The target is a type II toxin-antitoxin system RelE/ParE family toxin from the Parcubacteria group, possibly a single domain of it.

Target sequence: MIHYSIHFTKRSEDDAVRLDSSILKRISVAIETKLSVDPVRFGKPLGYSLRYVRTLRIGDWRVLYQISRTTVIILTIRHRREGYGDLS

Starting nanobody, numbered sequentially rather than by an antibody scheme: QVKLEESGGGSVQTGGSLRLTCAASGRASNLLAMGWFRQAPGKEREFVSGINLDDGSAGYADSVKGRFTISRDNAKNTVDLQMNSLKPEDTAIYYCAARILATISEDPSEYQYWGQGTQVTVSS

Modelled complex:
Amino acid sequence: MIHYSIHFTKRSEDDAVRLDSSILKRISVAIETKLSVDPVRFGKPLGYSLRYVRTLRIGDWRVLYQISRTTVIILTIRHRREGYGDLS
Amino acid sequence: QVKLEESGGGSVQTGGSLRLTCAASGRASNLLAMGWFRQAPGKEREFVSGINLDDGSAGYADSVKGRFTISRDNAKNTVDLQMNSLKPEDTAIYYCAARILATISEDPSEYQYWGQGTQVTVSS
């Protein structure tokens, strides 16, 4: 089984710091049980012009990430209401 | 933000003991795991021990199992490393590290926050 290392960008670190701790714990569990194991299966491509960006849904939250070889790069963590316009 | 501060380093003879403490301050409630890495001169930083801050489960490098014990005190926001039966090979700068994911990783690139390091010297 391939294990993917999880790296955070500065933006996603900042996003995580602003989260309520209970929400961060839920997101952390999801990242580790899903993205570190099989980031292709558990997340979905974002589509549109945001090539190579994938999203994982955790309730009302979305984790946006990219896969580079055996690394998952967490780009941002955002609430579903924020949309994706600032990423284009 | 999060600040990590190590203390407890020093010099001891072979067979001696030291206790390192890492104090987390700032927005430390979002840290989910902490650990210790060490770096001897001319070598890469290597994993020593880590602890899940929620459930207290711990991991150890093979070279320190049975000699080192990691523990946490959530009320003080500290993590300690009790180092017993020290050997000259344990001589290194010891770094506290913390991450915003709960599992313990041996890969230093997976840790978001780092202390400045504390020297441990074990003489013959």
């Amino acid at each position: 089984m391939i294990h993917y290392s999880i790296h955070f960008t500065k933006r996603s670190e900042d996003d995580a710091v602003r989260l309520d701790s209970s929400i961060l714990k839920r997101i952390s569990v999801a990242i580790e049980t899903k993205l570190s194991v099989d980031p292709v299966r558990f997340g979905k491509p974002l589509g549109y012009s945001l090539r190579y960006v994938r999203t994982l849904r955790i309730g009302d939250w979305r984790v946006l990430y990219q896969i580079s070889r055996t690394t998952v790069i967490i780009l941002t963590i955002r609430h579903r209401r924020e949309g994706y316009g600032d990423l284009s | 933000q999060v600040k990590l501060e190590e203390s407890g380093g020093g010099s001891v003879q072979t067979g001696g003991s030291l206790r390192l403490t890492c104090a987390a301050s700032g927005r430390a409630s979002n840290l989910l795991a902490m650990g210790w890495f060490r770096q001897a001169p001319g070598k890469e930083r290597e994993f020593v021990s880590g602890i899940n801050l929620d459930d207290g489960s711990a991991g150890y490098a093979d070279s320190v199992k049975g000699r080192f014990t990691i523990s946490r005190d959530n009320a003080k926001n500290t993590v300690d490393l009790q180092m017993n039966s020290l050997k000259p090979e344990d001589t290194a700068i010891y770094y506290c590290a913390a991450r915003i994911l709960a599992t313990i990783s041996e890969d230093p690139s997976e840790y978001q926050y780092w202390g400045q390091g504390t020297q441990v010297t074990v003489s013959s």

All structures and binding outcomes here are computed predictions, and none comes from an assay.

L101G on the binder: predicted binding down vs. the running best, which is the starting design. Leu101, in CDR3, nestles among the target's Ile6, Phe8, Ser28, Ile31 and Glu32. With glycine there, the model cannot place the binder reliably. The leucine probably anchors the loop in this largely hydrophobic patch, and it stays.

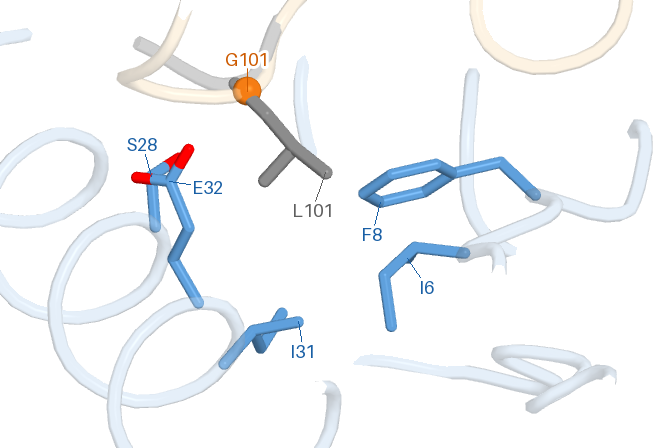
L101G beside target Ile6, Phe8, Ser28, Ile31 and Glu32, with the old side chain gray, the new one orange and target residues blue. Dashes in these pictures mark polar contacts in a single prediction; a bond that most other predictions lack is treated as absent in the text.

Following T103A, predicted binding to the target is essentially unaltered. Thr103 in CDR3 rests against the target's Glu32 and hydrogen-bonds to it through both backbone and side chain, whereas alanine only grazes it. These contacts seem to add little on balance. The running best is unchanged.

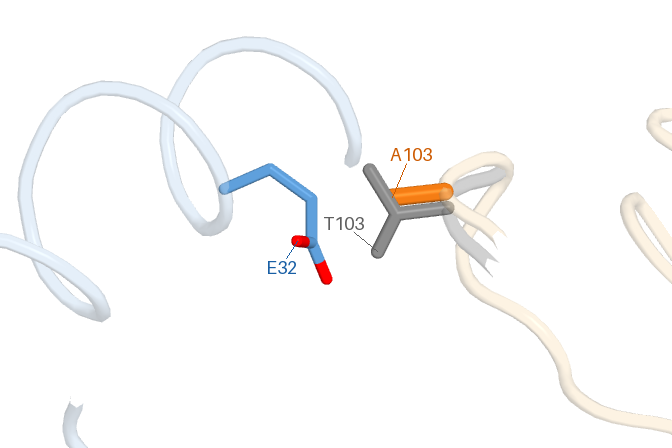
T103A with target Glu32.

The E110D+Y113R mutant's computed affinity is lower than that of the running best. In CDR3, Glu110 lies against the target's Ser5 and hydrogen-bonds to the backbone of Ile6. The shorter aspartate hardly reaches either, and binder Ser109 loses its bond to target His7. Arg113 trades a faint contact with target Val17 for a salt bridge to Glu13, and binder Asn30 gains contact with Val17, but these apparently do not compensate. Neither mutation is kept.

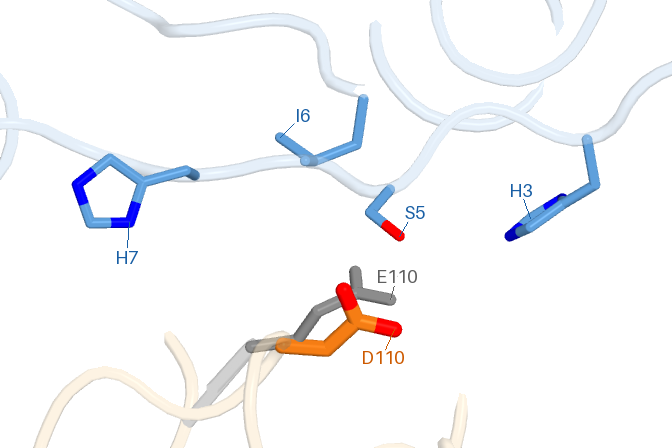
E110D with target His3, Ser5, Ile6 and His7.

Against the running best, I100F is predicted to make a better binder. Ile100 in CDR3 contacts the target's Phe8, while phenylalanine also reaches Glu13, Ala16 and Val17 on a target helix. Binder Gln112 gains contact with Phe8, though Arg27 in CDR1 loses its bond to the target's Val17 backbone. The larger ring probably buries more nonpolar surface. This mutant becomes the running best.

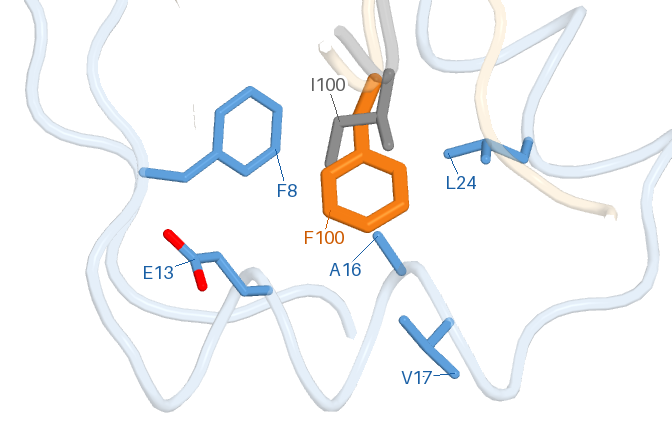
I100F with target Phe8, Glu13, Ala16, Val17 and Leu24.

What is modeled next is N30A+F100Y, and it appears to impair binding severely. Asn30 in CDR1 hydrogen-bonds to the target's backbone at Ala16, Val17 and Leu19, which alanine's methyl cannot do. Tyr100 keeps target Phe8 and Glu13 but loses Ala16 and Val17, perhaps because its hydroxyl suits that nonpolar spot poorly. Binder Gln112 and Tyr113 form new bonds to Glu13 without rescuing the mutant. Either mutation could be responsible, and both are dropped.

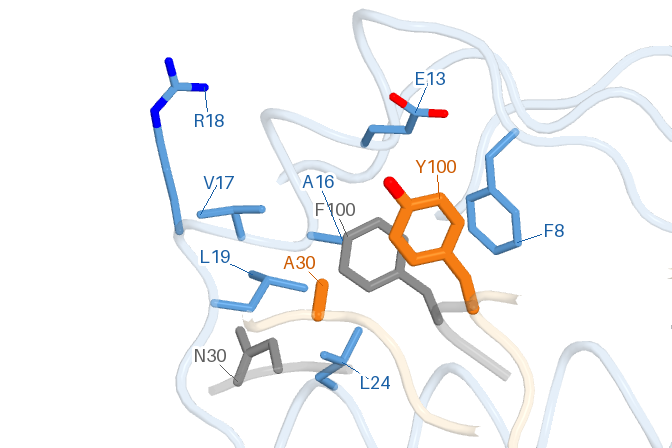
F100Y and N30A with target Phe8, Glu13, Ala16, Val17, Leu19 and Leu24.

For the F100G+E110L mutant, we'd expect binding to be much weaker than the running best's. Glycine removes the ring that covers target Phe8, Ala16 and Val17, while leucine replaces the carboxylate beside target Ser5 with a hydrocarbon. No dependable binding arrangement emerges, so the two effects cannot be separated. The pair is discarded.

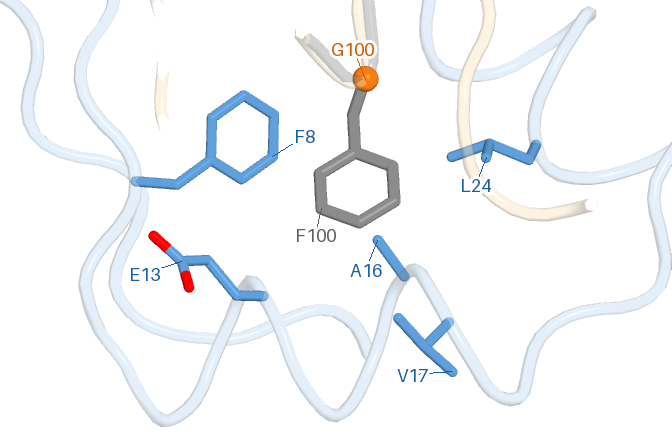
F100G, laid onto the earlier design's pose, with target Phe8, Glu13, Ala16, Val17 and Leu24.

F100T+T103K on the binder: predicted binding sharply down vs. the running best. The small, polar Thr100 retains only the target's Ala16. Lys103 keeps the backbone bond and packing with target Glu32, but loses the side-chain bond and forms no salt bridge. Since position 103 tolerated alanine, the missing ring is the likelier cause, though it is not isolated. Neither mutation carries forward.

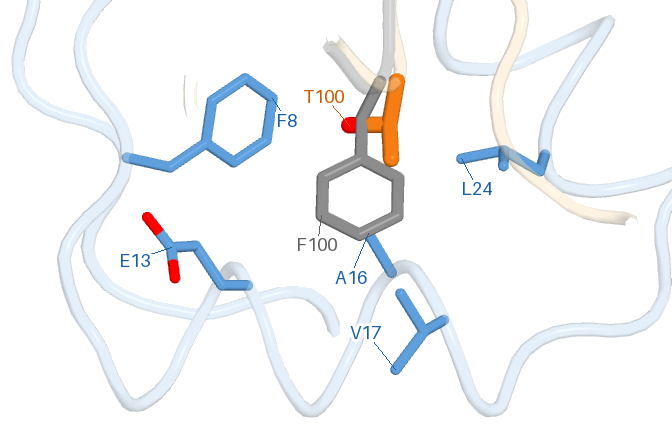
F100T with target Phe8, Glu13, Ala16, Val17 and Leu24.

Following Y113G, computed binding is about the same. Tyr113 in CDR3 only brushes the target's Glu13 and Val17, and glycine makes no lasting contact. This ring seems peripheral to the interface. The running best keeps its tyrosine.

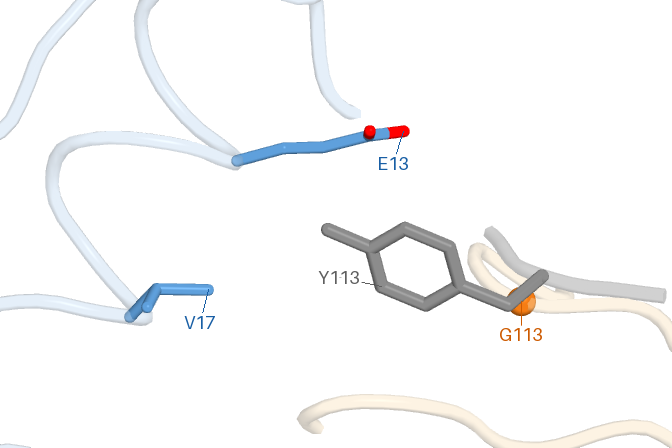
Y113G with target Glu13 and Val17.

The N30S+E110D mutant's predicted affinity is far lower than that of the running best. Both mutations shorten a polar side chain. Ser30 makes none of asparagine's bonds to the target backbone and just skims target Leu24, while Asp110 pulls away from target Ser5. Binder Arg27 regains its bond to Val17, but Ser109 loses its bond to His7. Similar chemistry may not be enough without the reach, and the pair is dropped.

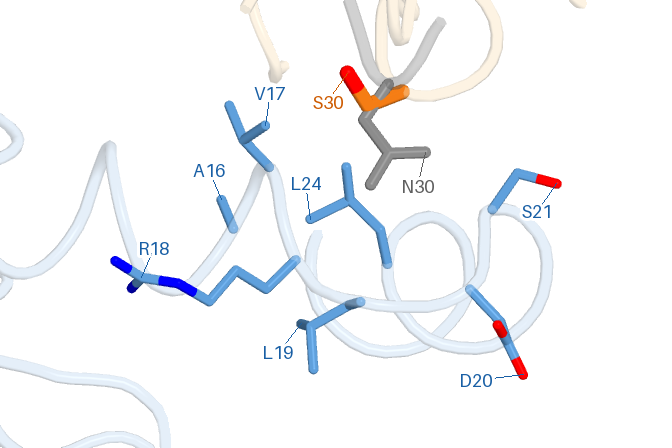
N30S with target Ala16, Val17, Leu19, Ser21 and Leu24.

Against the running best, E110D alone is predicted to make a much poorer binder. Aspartate has only glancing contact with the target's Ser5 and Ile6, and the bond from binder Ser109 to target His7 disappears again. Charge is unchanged, so glutamate's extra methylene probably matters for reaching this strand. This mutation could account for the previous mutant's loss by itself. Glu110 stays.

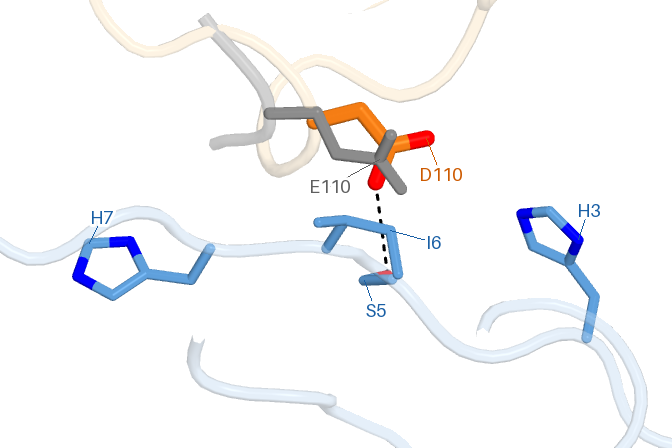
E110D with target His3, Ser5, Ile6 and His7.

The next mutant modeled is T103S+S109G, and it appears to enhance binding. Ser103 keeps threonine's hydrogen bonds to target Glu32 without the packing, and Gly109 gives up the bond to target His7. Elsewhere in CDR3, Phe100 gains contact with target Leu24 and a backbone bond to Ser28, and Ala102 bonds to Glu32 through its backbone. Smaller residues may let the loop settle closer to the helix, though neither mutation can be credited alone. This is the new running best.

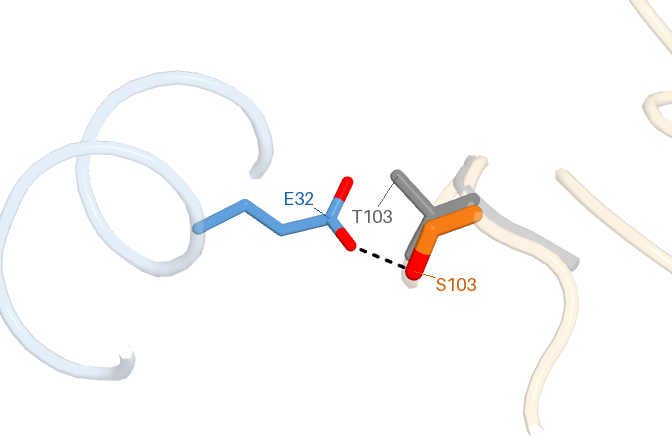
T103S with target Glu32.

For the Q112N mutant, we'd expect binding on par with the running best's. The shorter amide in CDR3 preserves contact with the target's Phe8 and Glu13 and adds a hydrogen bond to Glu13. That bond brings no clear gain, possibly because it merely replaces bonds to water. The mutation is not adopted here.

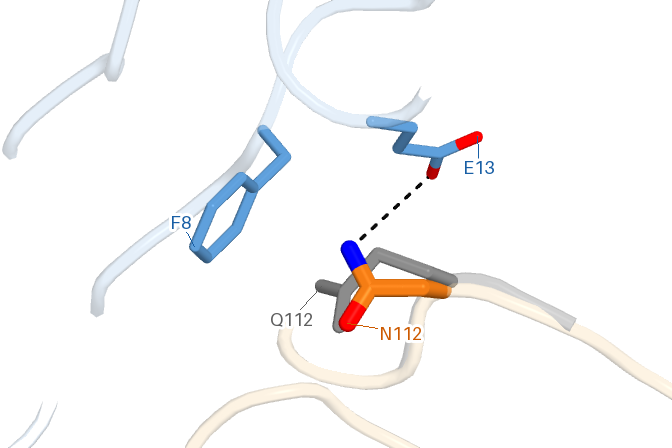
Q112N with target Phe8 and Glu13.

R27D+N30Y on the binder: predicted binding down vs. the running best. Arg27 sits near the like-charged target Arg18, so an acid might seem a good fit, but Asp27 finds no stable partner. Tyr30 lies against target Val17 and Leu24 without asparagine's bonds to the backbone, and binder Phe100 loses Leu24. The missing bonds plausibly outweigh any relief of repulsion. Both mutations are dropped.

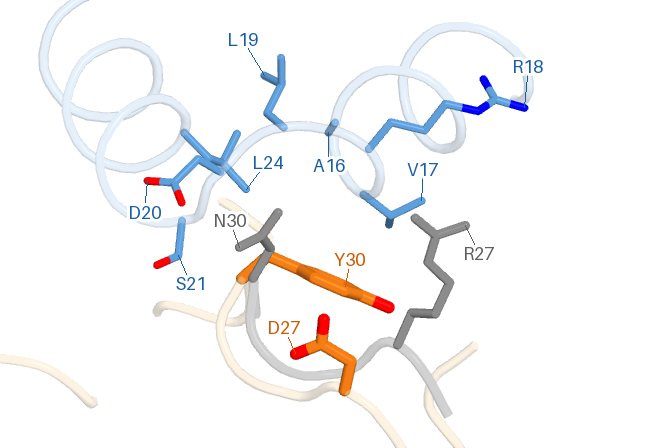
N30Y and R27D with target Ala16, Val17, Arg18, Leu19 and Leu24.

Following L32E+E110Y, predicted binding is greatly reduced. Leu32 in CDR1 lightly touches the target's Lys25 and Ser28, and Glu110 lies along Ser5 and Ile6, bonding to the latter's backbone. The mutant has no trustworthy modeled position, so nothing shows that the new acid pairs with Lys25. Losing Glu110 is a plausible cause, but both mutations are suspect and neither is kept.

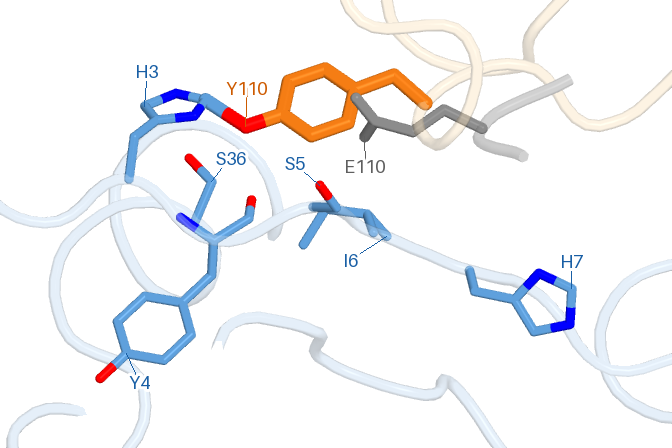
E110Y with target Tyr4, Ser5, Ile6, His7 and Ser36.

The E110P+Y113W mutant's computed affinity is far lower than that of the running best. Proline loses the hydrogen bond to the target's Ile6 backbone, makes little contact with that strand and may constrain CDR3. Trp113 does lean on target Val17, but extra packing at the periphery seems a poor exchange. The running best stands.

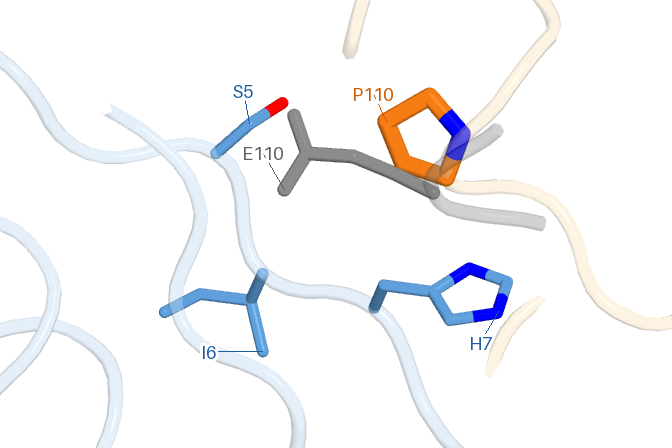
E110P with target Ser5, Ile6 and His7.

Against the running best, N30K+G109F is predicted to make a poorer binder. Lys30 still bonds to the target backbone at Val17 and Leu19, but not at Ala16. Phe109 settles against target His7, and the binder's framework Gln1 gains a bond to target Asp14. The contacts do not clearly explain the decline, though an imperfect fit at 30 or lost flexibility at 109 could contribute. The pair is set aside.

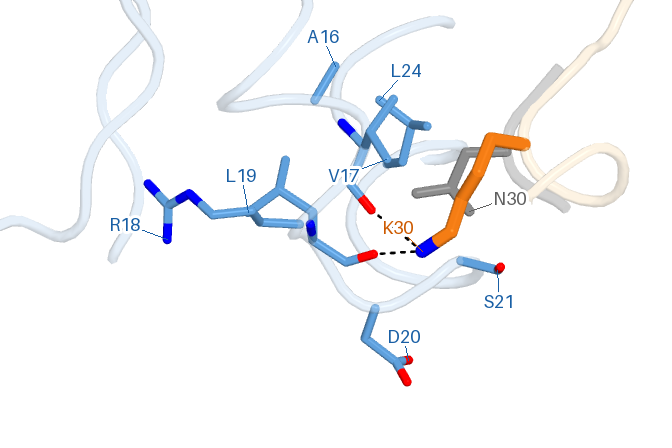
N30K with target Ala16, Val17, Leu19, Ser21 and Leu24.

What is modeled in this case is D107I+G109L, and it appears to impair binding. Position 107 in CDR3 is marginal to the target with either side chain. Leu109 contacts target His7, but binder Phe100 loses the Leu24 contact and Ser28 bond that arrived with T103S+S109G. The added bulk may shift the loop off the target helix. Neither mutation is kept.

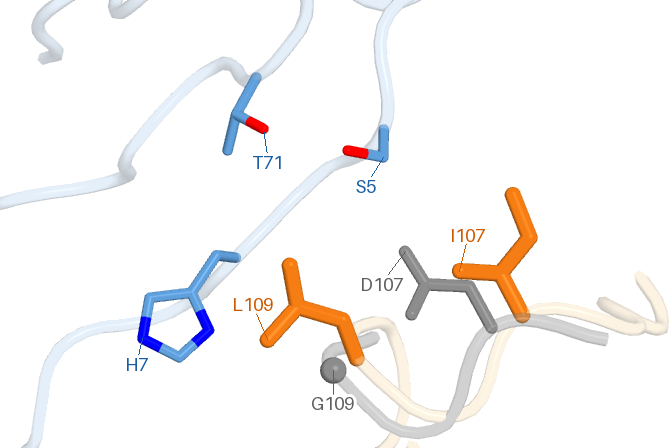
G109L and D107I with target Ser5, His7 and Thr71.

For the N30A+A102N mutant, we'd expect weaker binding than the running best's. Ala30 again forfeits the bonds to the target backbone, leaving faint contact with Val17 and Leu24. Asn102 keeps the main-chain bond to target Glu32, and its amide adds no contact. That points to position 30 as the likelier cause, and the mutant is discarded.

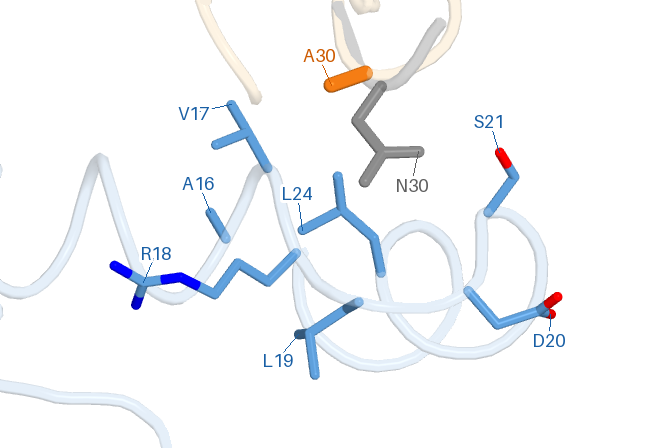
N30A with target Ala16, Val17, Leu19, Ser21 and Leu24.

A102F+Q112N on the binder: predicted binding up vs. the running best. Phe102 retains the backbone bond to target Glu32 and lays its ring against Lys25 and Val29 on the same helix. Asn112 again bonds to target Glu13, while binder Asn30 loses contact with Ser21. Q112N alone was neutral on this background, so the gain probably comes from phenylalanine covering the valine and the lysine's hydrocarbon stem. Both mutations are kept.

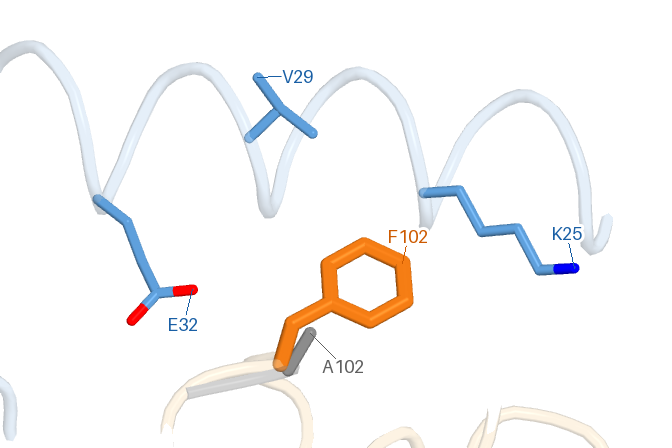
A102F with target Lys25, Val29 and Glu32.

This last mutant is the best overall. It carries I100F+A102F+T103S+S109G+Q112N, has a confidently modeled interface and is predicted to bind far better than the starting design.

Final sequence: QVKLEESGGGSVQTGGSLRLTCAASGRASNLLAMGWFRQAPGKEREFVSGINLDDGSAGYADSVKGRFTISRDNAKNTVDLQMNSLKPEDTAIYYCAARFLFSISEDPGEYNYWGQGTQVTVSS

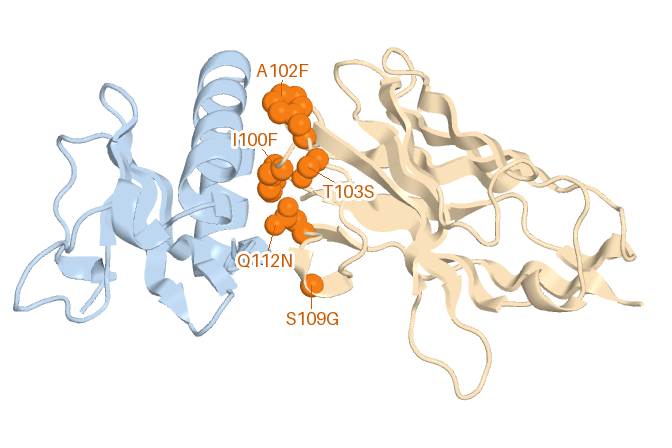
The final complex, with the target pale blue, the binder pale orange and side chains that differ from the start as orange spheres.

Against this target, the predictions favor a hydrophobic core in CDR3: phenylalanine at binder position 100 over target Phe8, Ala16 and Val17, leucine at 101 against Ile6 and Ile31, and phenylalanine at 102 over Lys25 and Val29. Around that core they favor polar side chains that reach the target's backbone, namely Glu110 at Ile6 and Asn30 at Ala16, Val17 and Leu19, although position 30 was never changed alone. Ser103 and Gly109 are favored as a pair, with the backbone at 102 and 103 bonding to target Glu32. In the model, Asp54 in CDR2 also forms a salt bridge with target Lys25, but its importance is untested. Positions 112 and 113 tolerate the single changes tried.

The predictions disfavor removing the side chain at 101 and shortening Glu110. Every mutant that replaced Phe100, Asn30 or Glu110, or put a bulky residue at 109, is also predicted to bind less well, mostly with a second mutation sharing the blame. Extra hydrogen bonds or salt bridges to target Glu13 bring no clear predicted benefit, whereas covering more of the helices' nonpolar surface does.